Researcher: The target is a DUF6270 domain-containing protein from Escherichia coli, possibly just one domain of it: MLKRGCAETEAIFFEKAVCFCEKINNLFPGVLVVIHEARYSDYYLENGNIQKFSEERRFLNALTNARLNIYYELLKEKIKNSISIRLDEQYVVSCKEHKWGLSPFHYINDYYVEFINKLNTISIK
The starting binder is a nanobody, numbered sequentially along its chain: QVQLQESGGGLVQPGGSLRLSCAASGSVDSGYVWGWYRQAPGKQREPVAISLPSGSTIYAEPVKGRFTISRDNAQNKVYLQMNSLKPEDTAVYYCWLYHLLTGDESWGQGTQVTVSS

Computed backbone of the complex, before any changes:
């Protein structure tokens, strides 16, 4: 079993992502694919106040977000009929009281509301 | 496999400046993160500065405003300009290279920086 983050695991994942995109294009021509360009937050809201995650977490976030951006660019390039939703920085804030707990990916409610608003705009096509 | 060689370390008085450089041998594509880590005596190695493929830079809090990382992709080099040096900056500084897609990681052998009056 391959370790997470090793060279072989990353290379296999990249090749499978390209293959996935090609299958989507072939199986679902004419379907609009929405790419959610989520990213890890360096900040969280606690009792109305903005707090920073630890410095160690923020460095890991930077690496994760850089890797995610490579994947998002791959998807946009390889999926024939796609559109991206990338929310403004003001929404990219985690919630301490999120029902699944505190995580760089568990956002404040305003994030999810804005995402749904943008989705509804695309759906009106 | 990429090999890294640091240079530019030395002894400097508090308030002084040094510029570290690191040269990579081998093929360095656009998926690499360049960085600097340091290890002070009796402490764990810690990140200092990271240069992402996007051009974005990340700094540890104790060095923000004093240190600047920069890269020269054409020459396969990264630099760390260290200004307003303090005794707390005394450490062995390591060049670091990490590939976002493959996970390949390389470390230099380190260069000593000593800040003392």

Where does it sit?

Modeller: Mostly against target helices. Its framework and CDR2 cover Phe59, while CDR3 lies along Leu63, Ala66, Arg67 and Ile70. All structures and binding effects here are computed, not measured, and may be mistaken. Each round is compared with the parent, the best design so far.

Researcher: What does L52K in CDR2 do?

Modeller: It scores far below the parent. Leu52 lightly touches the target's Ala62, Leu63 and Ala66, and with lysine no reliable pose emerges. A charge is probably unwelcome beside that nonpolar patch.

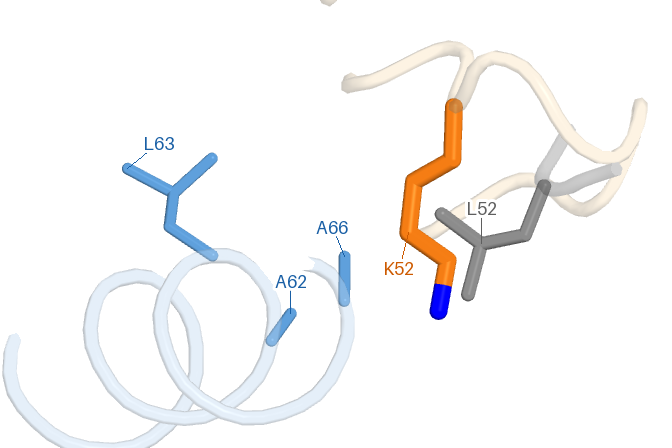
L52K beside Ala62, Leu63 and Ala66, with the old side chain gray, the new one orange and target residues blue. These views use one predicted model apiece and draw its polar contacts as dashes; the description keeps to bonds found in a majority of the models.

Researcher: And Y59F in CDR2 with L100Y in CDR3?

Modeller: The pair scores far below the parent, with no dependable pose. Tyr59 only grazes the target, whereas Leu100 nestles against its Leu63, Ala66 and Ile70. A ring may not fit there, though neither change is isolated.

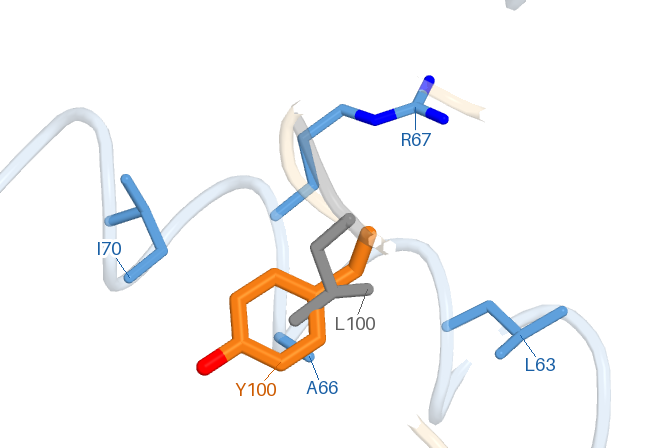
L100Y with target Leu63, Ala66, Arg67 and Ile70.

Researcher: What about Y98F in CDR3?

Modeller: It scores about level. Removing the hydroxyl costs a hydrogen bond to target Arg67, and the binder's Thr102 loses its backbone bond to Ala7. The binder's His99 gains a hydrogen bond to Glu10, perhaps compensating, although Asp29 also nears that like-charged glutamate. The parent stays.

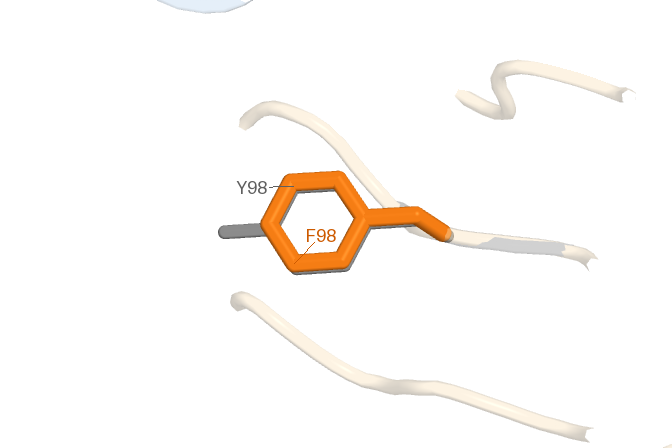
Y98F, with the old binder laid onto the new pose and no target residue close enough to draw.

Researcher: How does I58K in CDR2 fare?

Modeller: It scores far above the parent and replaces it. Ile58 rests on the target's Phe59 and Ala62; lysine's long stem lies against Phe59 and Arg58. That brings two positive charges together, and the binder's Thr102 leaves Ala7, so these contacts don't explain the gain.

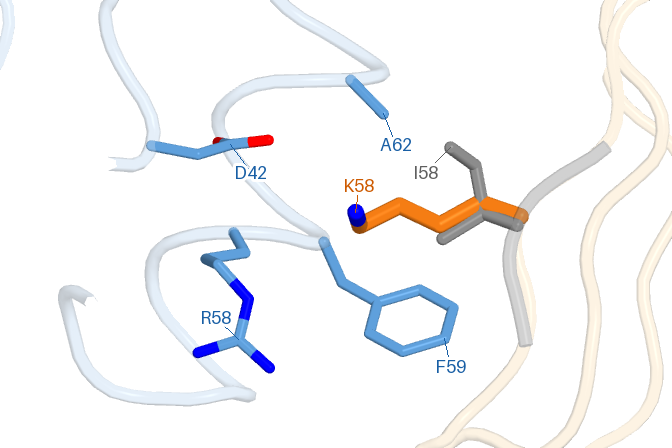
I58K with target Asp42, Arg58, Phe59 and Ala62.

Researcher: With Lys58 in place, what does G103L in CDR3 do?

Modeller: It scores much like the parent and isn't kept. Glycine makes no lasting contact, and leucine merely brushes the target's Gly5 and Arg67, probably burying too little surface to matter.

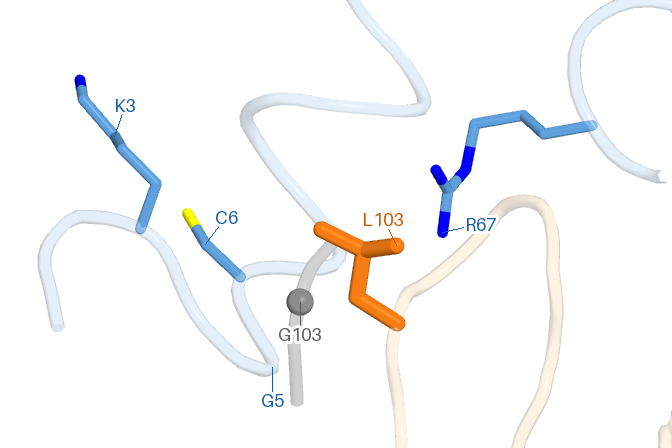
G103L with target Lys3, Gly5, Cys6 and Arg67.

Researcher: Suppose L52Y, L100F and L101R come together?

Modeller: That scores far below the parent, and the pose becomes uncertain. All three leucines cover nonpolar target surface: Leu52 at Ala66, Leu100 around Leu63, and Leu101 at Phe13, Phe14, Ile70 and Tyr71. Added bulk or buried charge could be responsible.

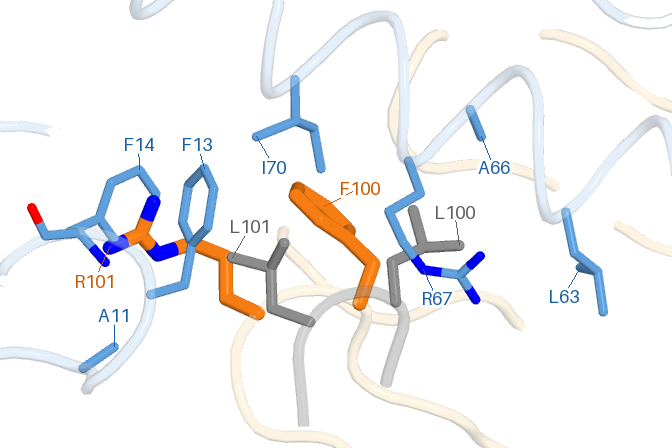
L100F and L101R, laid onto the earlier design's pose, with target residues including Phe13, Phe14, Leu63 and Ile70.

Researcher: What about D29T in CDR1?

Modeller: It scores about the same, so the parent stands. Asp29 has no regular partner, and threonine just skims target Glu10. The binder's Thr102 gains contact with Cys6 and Thr9, and Asp104 with Cys6, without evident benefit.

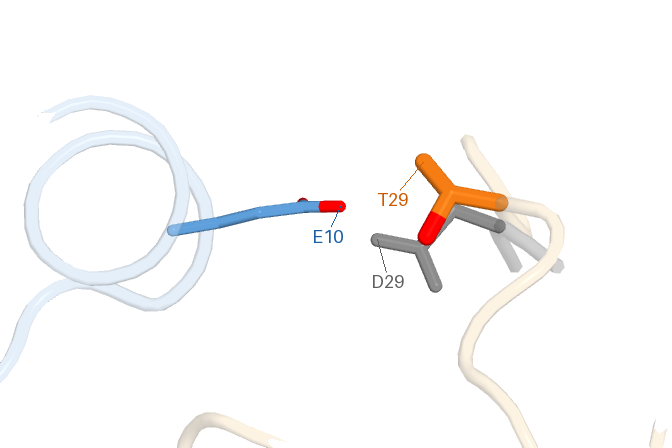
D29T beside target Glu10.

Researcher: And K58Y with L100W?

Modeller: Together they score far below the parent and yield no trustworthy pose. They replace the lysine lying on target Phe59 and put the largest ring where leucine meets Leu63, Ala66 and Ile70. Crowding is plausible, but either change could be responsible.

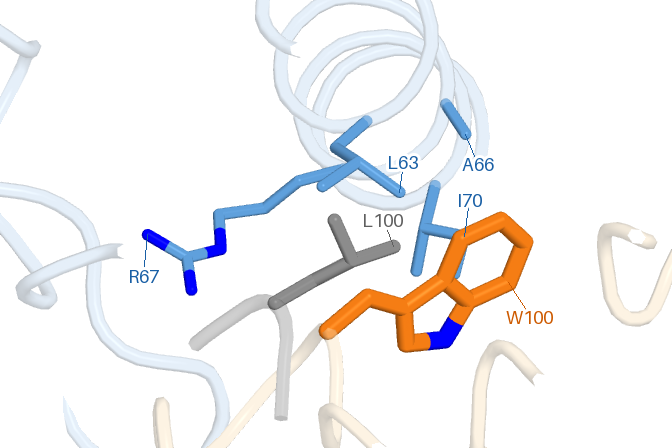
L100W with target Leu63, Ala66, Arg67 and Ile70.

Researcher: How do K58E, Y98E and L100D fare?

Modeller: They score far below the parent, again without a settled pose. Acids might seem to suit the target's Arg58 and Arg67, but the original side chains also cover Phe59, Leu63 and Ile70. Carboxylates are costly to take out of water and probably substitute poorly.

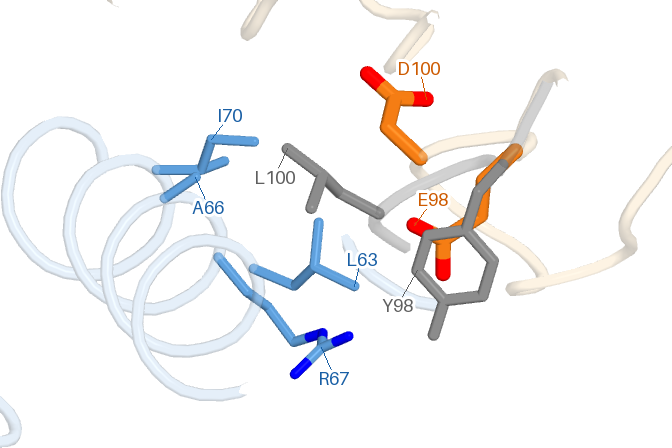
L100D and Y98E, laid onto the earlier design's pose, with target Leu63, Ala66, Arg67 and Ile70.

Researcher: What happens with G31Y in CDR1, plus L101I and T102S in CDR3?

Modeller: This set scores above the parent and is carried forward. Where glycine has no stable contact, Tyr31 reaches the target's Glu10, Phe14 and Ile70. Ile101 trades Tyr71 for Glu10 while keeping Phe13, Phe14 and Ile70. Ser102 meets Cys6 and Thr9, where threonine has no steady hold. The extra coverage may help, but no single change can take credit.

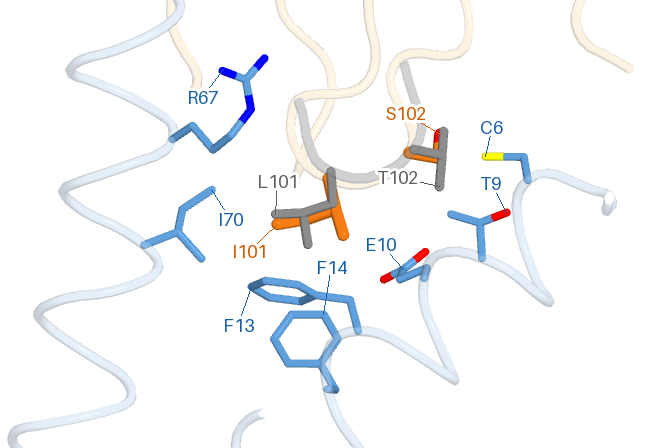
L101I and T102S with target residues including Cys6, Thr9, Glu10, Phe13 and Phe14.

Researcher: Then D29N, with I101L restoring the leucine?

Modeller: The pair scores above the parent and succeeds it. Asp29 sits near the like-charged target Glu10, whereas neutral Asn29 hydrogen-bonds to it. Leu101 retains Glu10 and Phe13 but gives up Phe14 and Ile70. Elsewhere, the binder's Tyr31 leaves Phe14 and Leu52 gains Ala62. Turning repulsion into a bond is a plausible, unisolated cause.

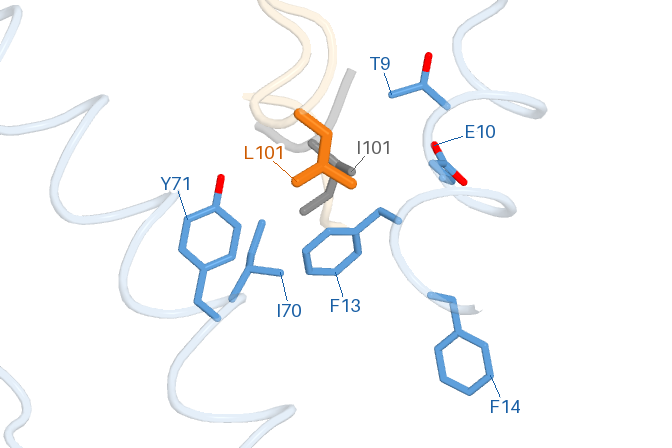
I101L with target residues including Glu10, Phe13, Phe14 and Ile70.

Researcher: What do Y31E and V33F do in CDR1?

Modeller: They score far below the parent, with no convincing pose. Tyr31 lies against target Glu10 and Ile70, so glutamate could bring repulsion. Val33 rests on Leu63, where phenylalanine may be too large.

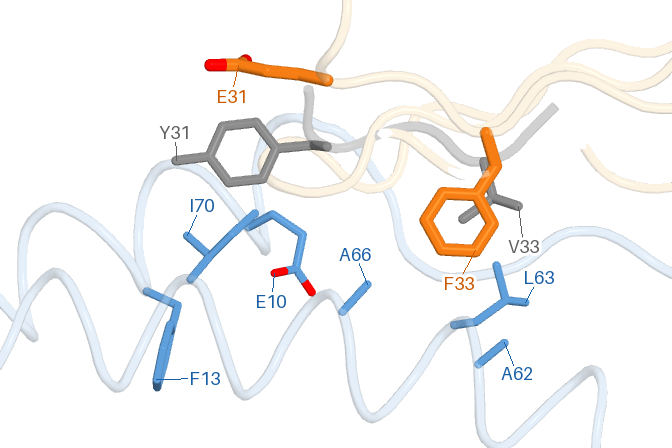
V33F and Y31E with target residues including Glu10, Leu63 and Ile70.

Researcher: And Y31F with D104R in CDR3?

Modeller: They score on a par with the parent, which remains. Phe31 keeps the target's Glu10 and Ile70, suggesting the hydroxyl is dispensable. Arg104 still touches Cys6 and exchanges aspartate's salt bridge with Lys3 for a hydrogen bond to the backbone of Arg4.

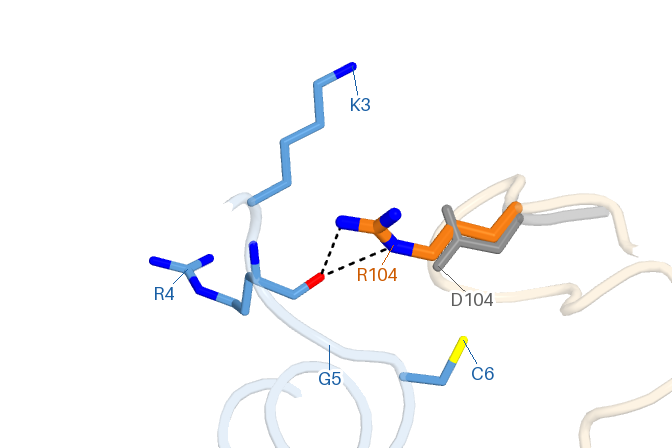
D104R with target Lys3, Arg4, Gly5 and Cys6.

Researcher: How about Y98F, L101F and S102R?

Modeller: The trio scores below the parent. Arg102 trades contact with target Thr9 for a salt bridge to Glu10, and Phe101 leaves Glu10 for Arg67, Ile70 and Tyr71, keeping Phe13. But Phe98 cannot hydrogen-bond to Arg67, His99 loses Cys6, and Leu100 stops pressing on Arg67 and Ile70. Since Y98F alone is neutral on an earlier parent, the new bulk may be displacing the loop.

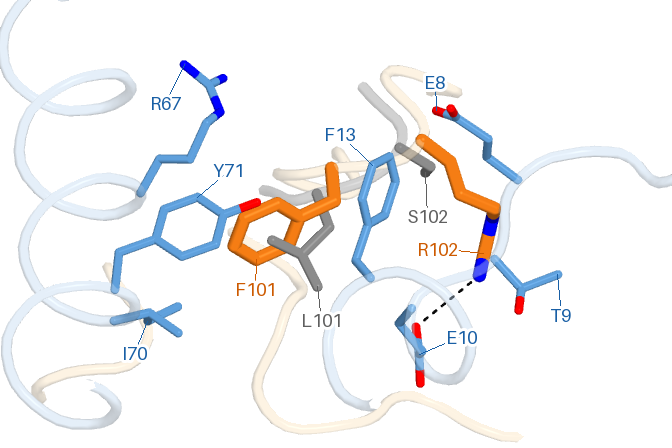
L101F and S102R with target residues including Thr9, Glu10, Phe13, Arg67 and Ile70.

Researcher: What comes of Y32E in CDR1, with Y59N and Y98R?

Modeller: This variant scores below the parent. Binder positions 32 and 59 only graze the target, before and after. Arg98 keeps Leu63 but loses the hydrogen bond to Arg67, which it may repel. Leu100 also loses its hold on Arg67, and a salt bridge that the parent's Lys58 makes with target Asp42 disappears.

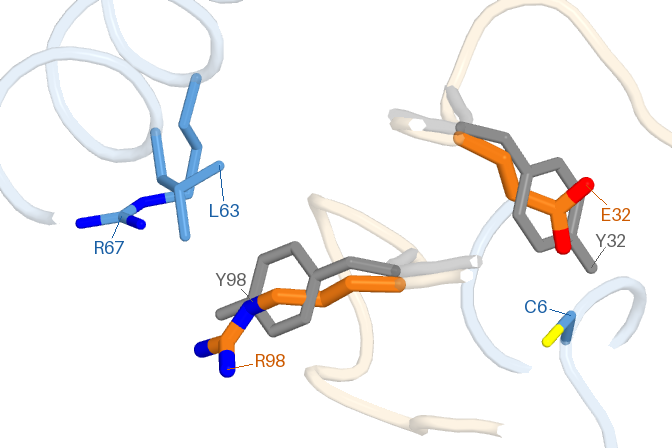
Y98R and Y32E with target Cys6, Leu63 and Arg67.

Researcher: And L101V with S102D?

Modeller: They score below the parent. The shorter valine keeps target Phe13 but loses Glu10. Asp102 touches Thr9 as serine does, while Asp104 leaves Cys6. Reduced reach, or an acid near Glu10, may account for it.

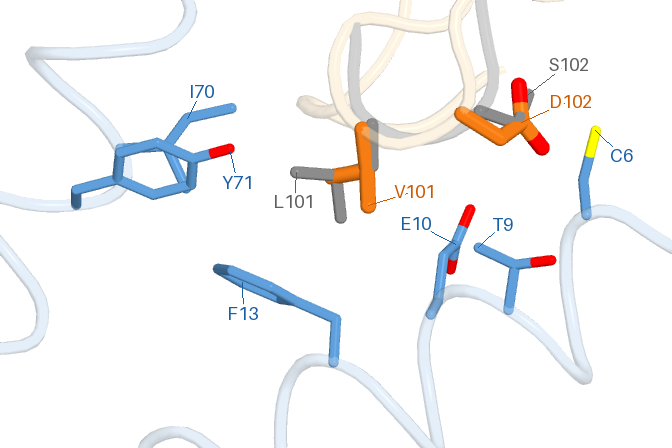
L101V and S102D with target residues including Cys6, Thr9, Glu10 and Phe13.

Researcher: What about N29D with L100V?

Modeller: That combination scores below the parent. Aspartate turns the hydrogen bond with target Glu10 back into a like-charge encounter. Val100 touches only Arg67, losing Leu63, Ala66, Ile70 and the backbone hydrogen bond. Leu101 gains Phe14 and Ile70, while His99 loses Cys6. Both changes could contribute.

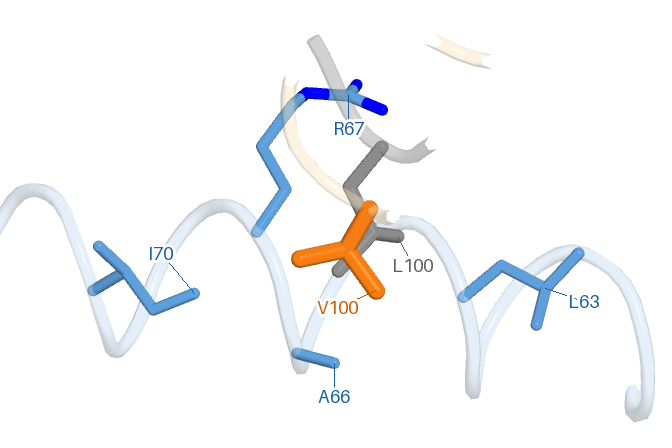
L100V with target Leu63, Ala66, Arg67 and Ile70.

Researcher: Which design is best overall?

Modeller: The one carrying D29N, G31Y, I58K and T102S, which scores far above the start and has a confidently predicted interface: QVQLQESGGGLVQPGGSLRLSCAASGSVNSYYVWGWYRQAPGKQREPVAISLPSGSTKYAEPVKGRFTISRDNAQNKVYLQMNSLKPEDTAVYYCWLYHLLSGDESWGQGTQVTVSS

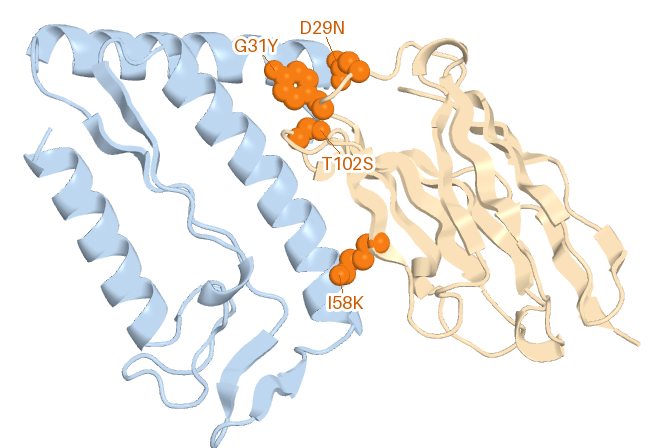
The final complex, with the target pale blue, the binder pale orange and side chains that differ from the start as orange spheres.

Researcher: So what does this target want from a binder?

Modeller: The predictions favor well-fitted nonpolar side chains along its helices. The binder's Pro47, Ile50 and Ala60 cover Phe59, while Val33, Trp96 and Tyr98 cover Leu63. Leu100 spans Leu63, Ala66, Arg67 and Ile70, and every variant replacing it scores below its parent, though always with other changes present. Leucine or isoleucine at 101 suits Phe13.

Around that core, they favor lysine at 58, the clearest single gain, which in the final model lies on Phe59 and pairs with Asp42. Near Glu10, they favor an aromatic ring at 31, neutral asparagine at 29 and serine at 102, all gained in combinations. The binder's His99 hydrogen-bonds to Glu10 and its Glu61 pairs with Lys52, both untested, while 103 and 104 appear tolerant.

They argue against lysine at 52 and, less directly, against acids facing Glu10, charges at 98, 100 or 101, and large rings at 33 or 100.